# Designing a minibinder against an AsnC family regulator

The target is a bacterial transcriptional regulator of the AsnC family: MYKDLQLKIIERLRHDGRASLREIAQELDTSATTVSKHVERLEEQGILRGFKPILDYSKLGFPITIVTQIKAKGNLIPKIVETLKQDDCLTHVYEITGEFDILAIGKFRDQESMNREIKRLLGHPAIEETNTSVVLSIVKEDAEIRLQ

The starting design is a 93-residue minibinder: SREERYAEFLRAAASLRFSKSSDGEDPDGDLDSWWALVQALKRLLDAIERGASREEIEELARELMDALERAAENAGPKSEEFRERLAALLARQ

Predicted structure:
């Protein structure tokens, strides 16, 4: 549960992560010290996890996006998760319910690099099955949800 | 439209599935034929979206059928049903 001022600070930073604490304080009619204290608290609580640029990977030379679902052998999901945490090709990795155990999203420069990753996953001793789909178009990515 | 229904059906058929129990095959050949199927599907979908002529859409559907036949082993579980429906559409010319 967050104070109204903390939500407003979050909203401003979502709009522009480069906004200074003085800018935010001015806009919210409070002091820079007060904003700084709230930002520190958001960080301590793990709500504000950091700042990163939002990138267009296709323009950076990674036009291929895949969604892959992974079925683990027996109770070996933790071993796969440890491997996938360190996988630089994957932007998202989720443990899911249903027929498959893990859903991952990967981005690649070309077919060769994509094929190499698919084969690497098939070689993992804990992986029983994979099901891979190519993303035909990115309709929405990096979107924000409404907080209130 | 009928062409939109084809594209929708084929999306379900064009995933790539590997399990360890079916690993007797050449994975590079399977990946290449699967990628060709994905590209043929994308060409058809792009043509439908931009409102291409019926003749162009039918030609792209034939190319997709050819790609599907080459990829049959790794095509989705409904590829045989899809092939029959696509062939029926093309035969009604």
């Amino acid at each position: 549960m967050y104070k109204d001022l903390q939500l407003k600070i979050i909203e401003r930073l979502r709009h522009d992560g480069r906004a200074s604490l003085r800018e935010i304080a001015q806009e919210l009619d409070t002091s820079a010290t007060t904003v700084s204290k709230h930002v520190e608290r958001l960080e301590e609580q793990g709500i504000l996890r950091g700042f990163k640029p939002i990138l267009d990977y296709s323009k950076l030379g990674f036009p291929i996006t895949i969604v892959t679902q992974i079925k683990a052998k027996g109770n070996l999901i933790p071993k796969i998760v440890e491997t996938l945490k360190q996988d630089d090709c994957l932007t998202h990795v989720y443990e899911i319910t249903g027929e498959f155990d893990i859903l991952a999203i990967g981005k690649f420069r070309d077919q060769e690099s994509m094929n190499r990753e698919i084969k690497r996953l098939l070689g993992h001793p804990a992986i029983e099955e994979t099901n891979t789909s190519v993303v035909l178009s990115i309709v929405k990515e990096d979107a924000e949800i409404r907080l209130q | 439209s009928r062409e939109e229904r084809y594209a929708e059906f084929l999306r379900a058929a064009a995933s790539l599935r590997f399990s360890k129990s079916s690993d007797g095959e050449d994975p590079d050949g399977d990946l290449d034929s699967w990628w060709a199927l994905v590209q043929a599907l994308k060409r058809l979908l792009d043509a439908i979206e931009r409102g291409a002529s019926r003749e162009e859409i039918e030609e792209l559907a034939r190319e997709l059928m050819d790609a599907l036949e080459r990829a049959a082993e790794n095509a989705g579980p409904k590829s045989e049903e899809f092939r029959e429906r696509l062939a029926a559409l093309l035969a009604r010319q």

The site on the target combines an exposed strand, running from Glu128 to Val134, with a helix that carries Met114, Ile118, Lys119 and Leu122. The binder lays a short strand of its own alongside, pairing the backbones of its Leu16, Phe18 and Lys20 with target Thr132, Thr130 and Glu128. Its second helix covers the neighboring nonpolar surface with Leu31, Trp34, Trp35 and Val38.

Each round makes a few substitutions in the current lead, the best design so far. All structures and outcomes here are computational predictions, untested by experiment.

## The strand and the helix beside it

Round 1 makes R17K and L31R. Binder Arg17 forms salt bridges with target Glu99 and Glu129, while Leu31 rests against Asn115, Ile118 and Lys119 on the target helix. The pair is predicted to be severely damaging, and the binder can no longer be placed reliably. Arginine at 31 probably fits poorly between a hydrophobic side chain and another positive charge, though the shorter lysine at 17 may contribute.

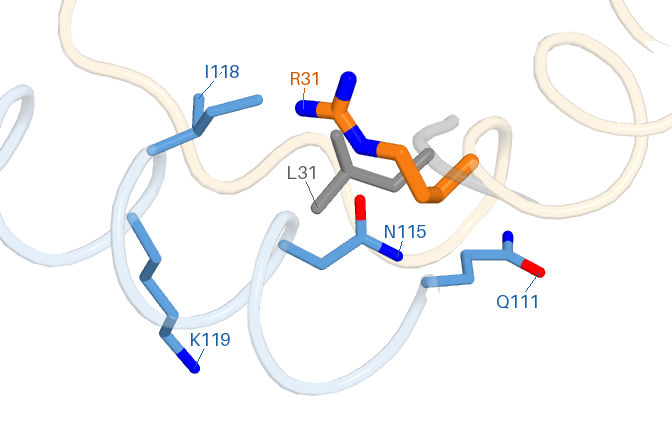
L31R near target Asn115, Ile118 and Lys119, with the old side chain in gray, the new one in orange and target residues in blue. Throughout, dashed lines are the polar contacts of just the one model drawn; the description keeps to bonds found in a majority of the models.

Round 2 combines W34N, K78L and A87E. Binder Trp34 covers target Met114, Ile118, Thr132 and Val134, whereas the other two positions have no lasting contact. Computed binding goes down, with no dependable pose. The likeliest cause is that a small, polar asparagine cannot replace the broad tryptophan ring on this mostly nonpolar patch.

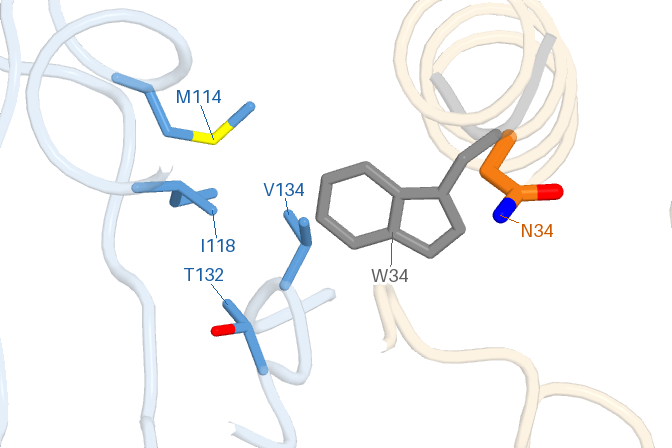
W34N beside target Met114, Ile118, Thr132 and Val134.

Round 3 tries S15A, S19R and P27Y. Binder Ser15 hydrogen-bonds to target Asn131, Ser19 touches target Glu129, and Pro27 has no regular partner. The set is computed to be favorable and becomes the current lead.

Binder Arg19 now forms salt bridges with target Glu99 and Glu129 and lies against Phe100, taking over the role of binder Arg17. Tyr27 reaches target Leu122, while Ala15 gives up the serine's hydrogen bond. The strand also slips by two residues, so binder Phe18, Lys20 and Ser22 pair with target Thr132, Thr130 and Glu128. The arginine and the added aromatic packing are both plausible sources of the gain, but their effects cannot be separated.

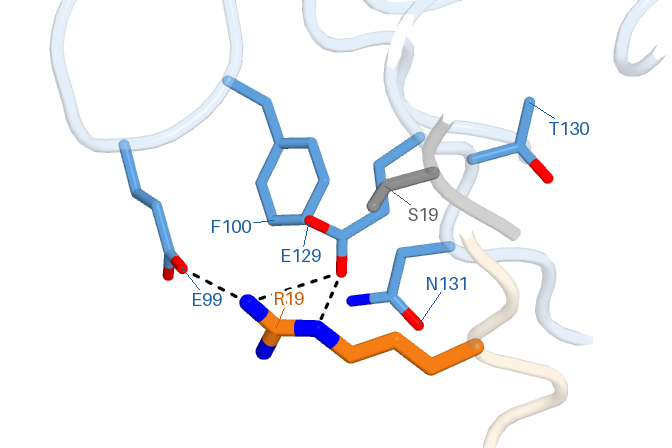
S19R near target Glu99, Phe100 and Glu129, with the old binder laid onto the new pose.

## The two faces of the paired strand

Round 4 makes F18L and K42S. Binder Phe18 leans on target Ile118 while its backbone pairs with Thr132, and binder Lys42 only grazes target Leu136. The combination is predicted to be very harmful, leaving the binding position uncertain. Leucine might reach Ile118 less well in this alignment, but the lost lysine could also matter.

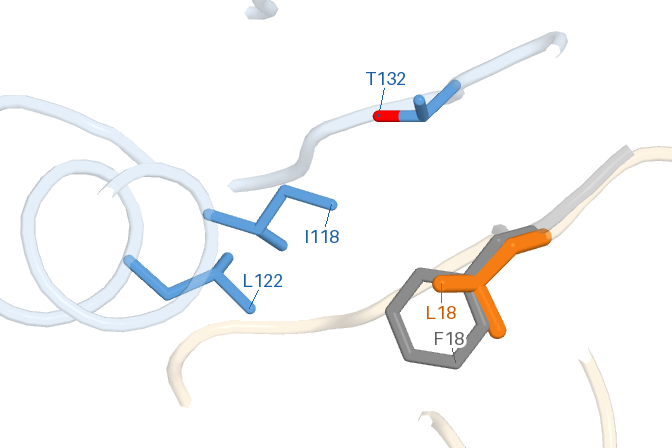
F18L with target Ile118, Leu122 and Thr132.

Round 5 brings R17S, R19Y and L31M. Binder Arg17 touches target Asn131, Arg19 engages the target's glutamates, and Leu31 sits on the target helix. The result is computed to be unfavorable, and no clear pose emerges. Removing both arginines presumably leaves target Glu99 and Glu129 without a charged partner.

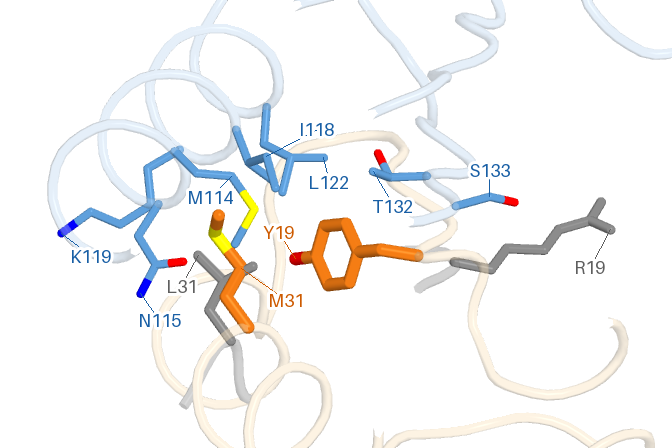
R19Y and L31M laid onto the earlier design's pose, with target residues including Asn115, Ile118, Lys119 and Thr132.

Round 6 tests F18A, K20E and D28N. Binder Phe18 and Lys20 contact target Ile118 and Leu122, respectively, and Asp28 forms a salt bridge with target Lys119. Computed binding goes down sharply, with no trustworthy arrangement of the chains. Shrinking a hydrophobic side chain, reversing one charge and neutralizing another could each be costly.

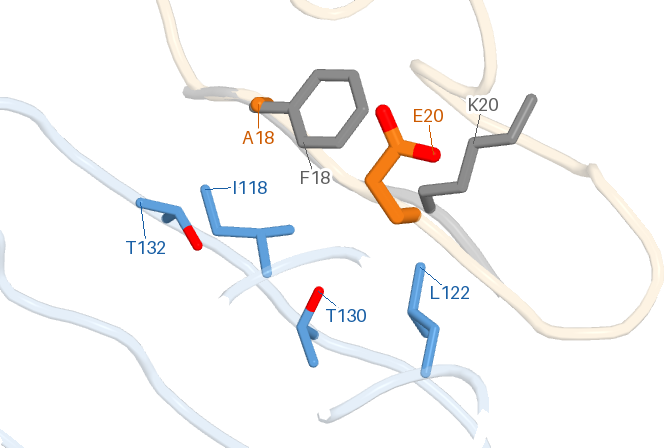
K20E and F18A near target Ile118, Leu122, Thr130 and Thr132.

Round 7 makes F18Y, R19M and L31V. Binder Phe18 and Leu31 both touch target Ile118, while Arg19 faces the acidic patch on the strand's other side. The set is predicted to be highly damaging, and the pose is unresolved. Methionine cannot keep the salt bridges, and an added hydroxyl or a shorter valine may disturb packing around Ile118.

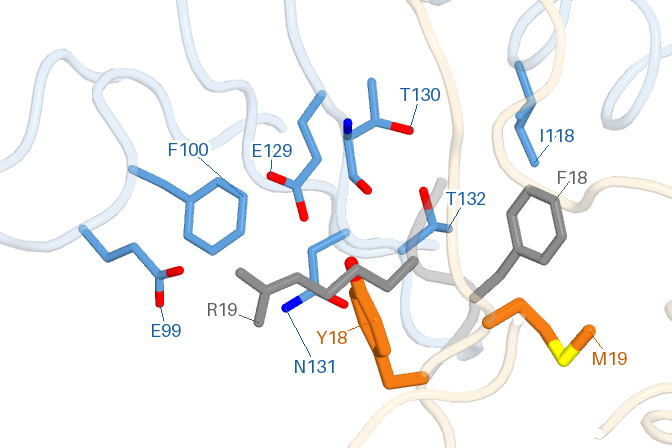
R19M and F18Y laid onto the earlier design's pose, near target Glu99, Phe100, Ile118 and Glu129.

Round 8 joins R19M with D32Q and L45M. Besides the salt bridges of binder Arg19, this involves Asp32's hydrogen bond to target Gln111 and Leu45's faint contact with target Leu136. It is computed to be strongly unfavorable, again without a reliable pose. Every variant that removes Arg19 from this lead fares worse, suggesting that its charge matters here, although none changes it alone.

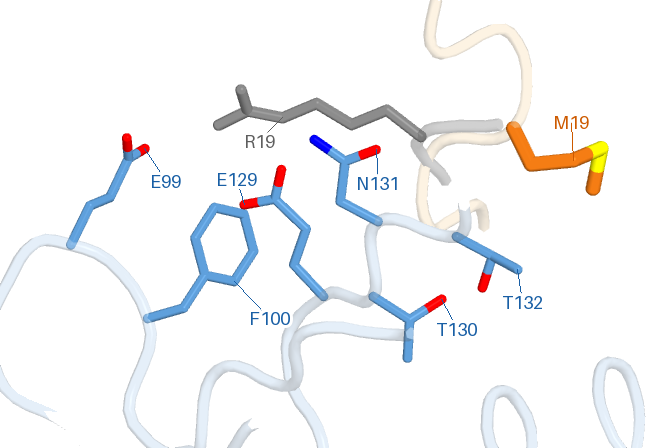
R19M beside target Glu99, Phe100, Glu129 and Asn131.

Round 9 tries F18M, K20A and K42A. These binder positions meet target Ile118, Leu122 and, marginally, Leu136. Computed binding goes down steeply, and the binder finds no definite placement. Losing both the ring and the lysine's long hydrocarbon stem may leave too little of the strand touching the target helix.

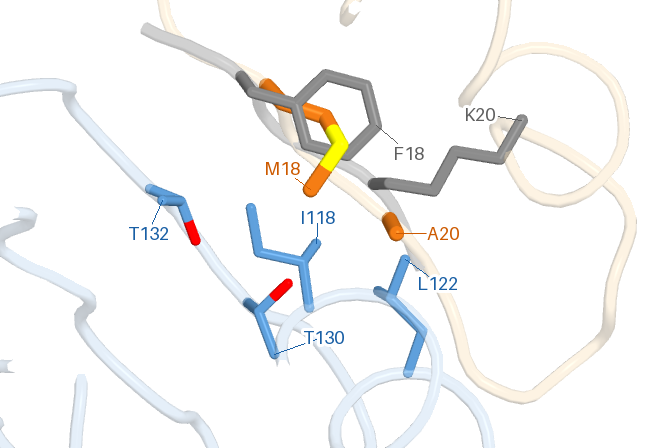
F18M and K20A with target Ile118, Leu122, Thr130 and Thr132.

Round 10 combines R17I, S22A and D28R. Binder Arg17 contacts target Asn131, Ser22 hydrogen-bonds to the target backbone at Ile127 and Glu128, and Asp28 pairs with target Lys119. The changes are predicted to be very harmful and yield no convincing complex. Alanine lacks serine's hydroxyl, and arginine at 28 probably turns an attraction into a repulsion.

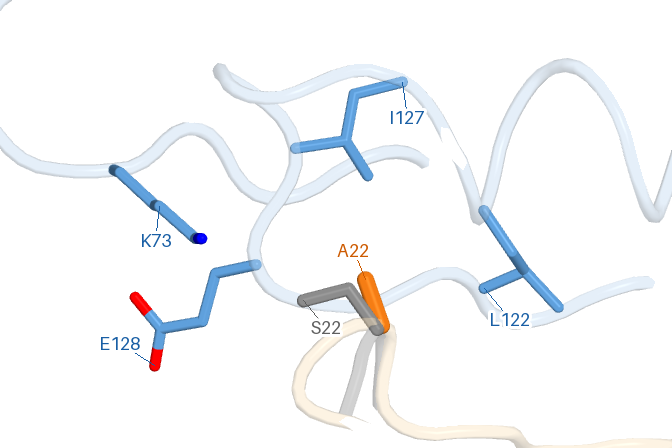
S22A near target Lys73, Leu122, Ile127 and Glu128.

Round 11 pairs F18L with R54E. Binder Phe18 lies against target Ile118, while Arg54, in the third helix, has no persistent target contact. Computed binding goes down, and the pose is uncertain. Reduced packing at 18 or an indirect effect of the charge reversal could be responsible.

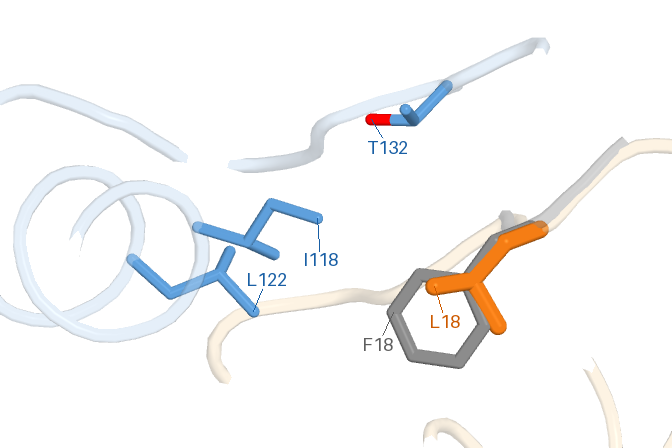
F18L beside target Ile118, Leu122 and Thr132.

Round 12 makes L16V, K20R and V38H. Binder Leu16 has no stable partner in this lead, Lys20 touches target Leu122, and Val38 touches target Val134. The set is computed to be unfavorable, with no well-defined pose. A bulkier, more polar histidine against Val134 is one reasonable suspect.

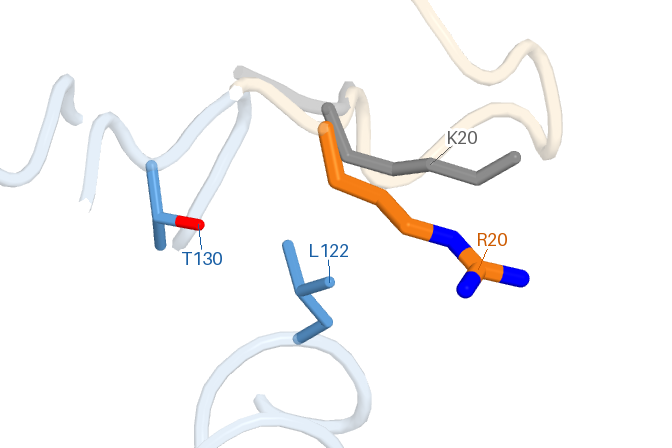
K20R with target Leu122 and Thr130.

Round 13 combines F18L, D30V and P77G. Binder Phe18 contacts target Ile118 and Thr132, while Asp30 in the second helix and Pro77 in a loop make no consistent contact. The set is predicted to be strongly advantageous and becomes the current lead.

The strand returns to its original alignment. Binder Leu18 pairs with target Thr130 and nestles against Leu122, and binder Leu16 pairs with target Thr132 again. Arg17 recovers its salt bridge to target Glu99, despite nearing the target's positive Lys71, and Arg19 loses its bridges. Since F18L also appears in two losing variants, leucine alone cannot explain the gain. Val30 or Gly77 may alter the binder's shape or flexibility in a way that suits it, but the contacts do not settle this.

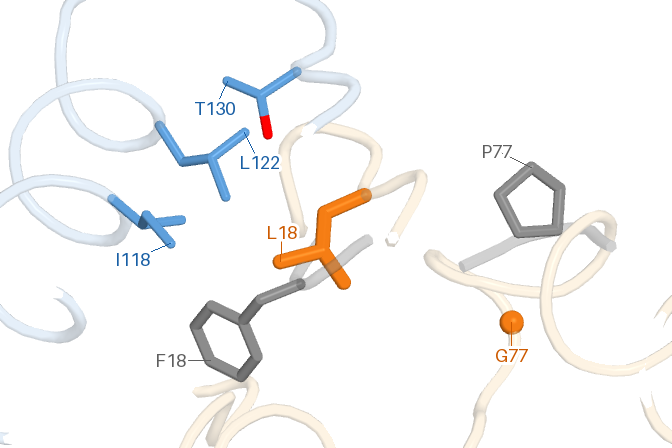
F18L and P77G, with target Ile118, Leu122 and Thr130 and the old binder laid onto the new pose.

## Around target Thr132, Val134 and Leu136

Round 14 tests L16N and V38L. Binder Leu16 pairs with target Thr132 through its backbone, and Val38 rests on target Val134. Computed binding goes down sharply. Both contacts survive, and binder Arg19 even regains a salt bridge to target Glu129, while Lys20 trades packing against target Glu128 for a hydrogen bond to the Ile127 backbone. These contacts do not explain the drop. Asparagine may support the strand poorly, or leucine may crowd position 38.

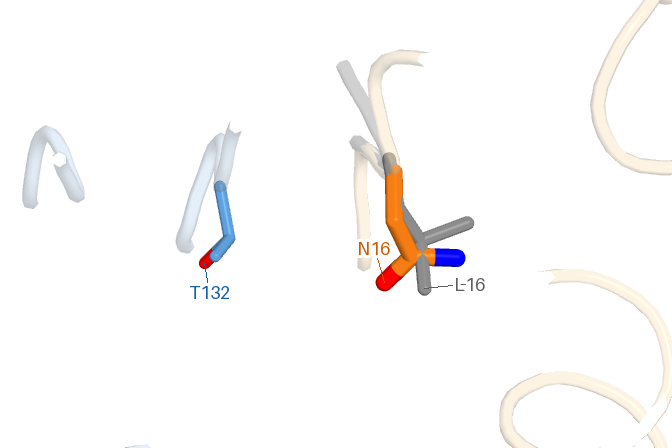
L16N opposite target Thr132.

Round 15 tries L16Y and K42W. Binder Leu16 pairs with target Thr132, and Lys42 now lies against target Leu136. The pair is predicted to be severely damaging. Yet the strand pairing holds, Trp42 touches target Val134 and Leu136 and hydrogen-bonds to the latter's backbone, and binder Leu41 also reaches Leu136. Arg19 and Lys20 rearrange as in the previous round, and Arg17 loses packing against target Glu129. The large rings may strain the fit, so added contacts need not mean a better design.

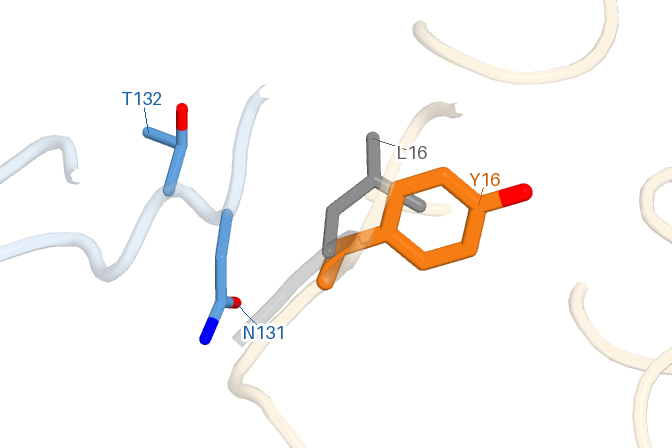
L16Y near target Asn131 and Thr132.

Round 16 makes A15G and E49R. Binder Ala15 brushes target Asn131, Thr132 and Ser133, while Glu49 has no regular contact. The pair is predicted to be helpful and becomes the current lead. Neither position gains a contact, and binder Trp34 loses touch with target Ile118, so the interface offers no clear explanation. Glycine might ease the turn into the strand, or Arg49 might improve the binder's charge balance.

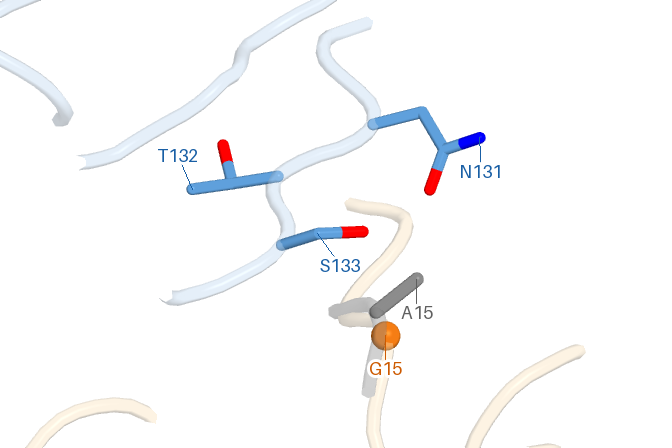
A15G beside target Asn131, Thr132 and Ser133.

## Against the target helix

Round 17 pairs L31M with L60A. Binder Leu31 sits against target Asn115, Ile118 and Lys119, while Leu60, in the third helix, has no sustained target contact. The result is computed to be unfavorable. Met31 keeps the same neighbors and binder Arg19 gains a salt bridge to target Glu129, but Asp32 loses a hydrogen bond to target Asn115. Flexible methionine may fit less snugly, or alanine at 60 may loosen the binder's own packing.

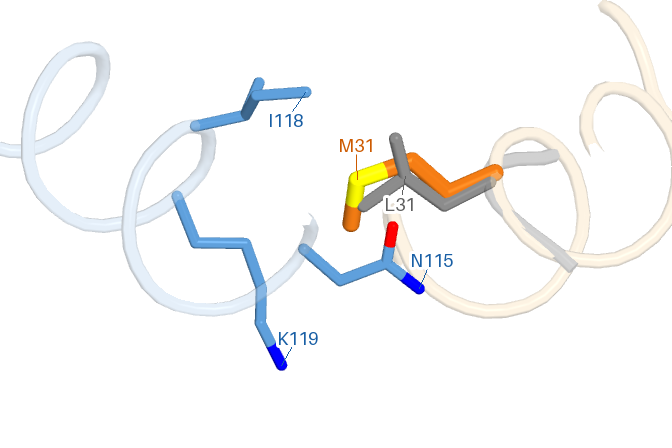
L31M against target Asn115, Ile118 and Lys119.

## The whole interface

The best design comes from round 16, and its computed binding is far better than that of the start. It carries S15G, F18L, S19R, P27Y, D30V, E49R and P77G.

Its sequence is: SREERYAEFLRAAAGLRLRKSSDGEDYDGVLDSWWALVQALKRLLDAIRRGASREEIEELARELMDALERAAENAGGKSEEFRERLAALLARQ

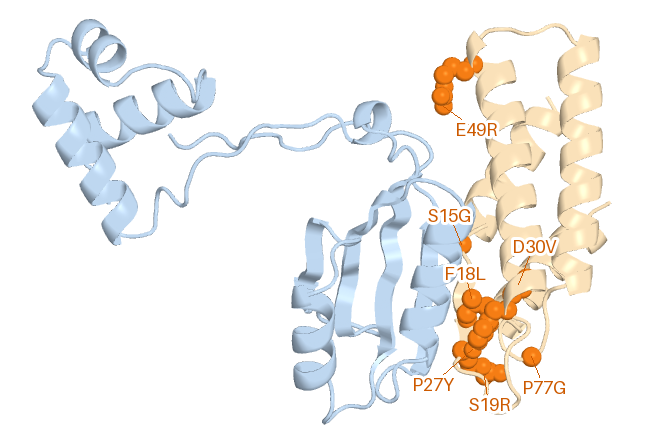
The final complex, with the target in pale blue, the binder in pale orange and side chains that differ from the start as orange spheres.

The predictions favor a binder strand whose positions 16, 18 and 20 pair with target Thr132, Thr130 and Glu128. On one face, they favor an arginine reaching target Glu99 and Glu129, supplied by position 17 or 19 depending on the alignment. On the other, they favor a hydrophobic residue at 18 facing the target helix, which is leucine in the best design.

Along the binder's second helix, the favored pattern is aromatic and aliphatic. Tyr27 and Leu31 cover the target helix, Trp34 and Trp35 span target Met114 and Val134, and Val38 adds a compact contact with Val134. Polar contacts border this patch, from binder Asp28 to target Lys119, Asp32 to target Gln111 and Asn115, and Lys42 to the backbone of target Leu136. Trp35 is never varied, so its role rests on modelled contacts alone.

The predictions disfavor variants that put charged or polar residues at binder positions 31, 34 or 38, remove the bridging arginine or Asp28, or replace Leu16, Lys20 or Lys42. Because the substitutions always come in groups, these are inferences about combinations. As F18L shows, a substitution is best judged together with those around it, including ones that make no lasting contact with the target.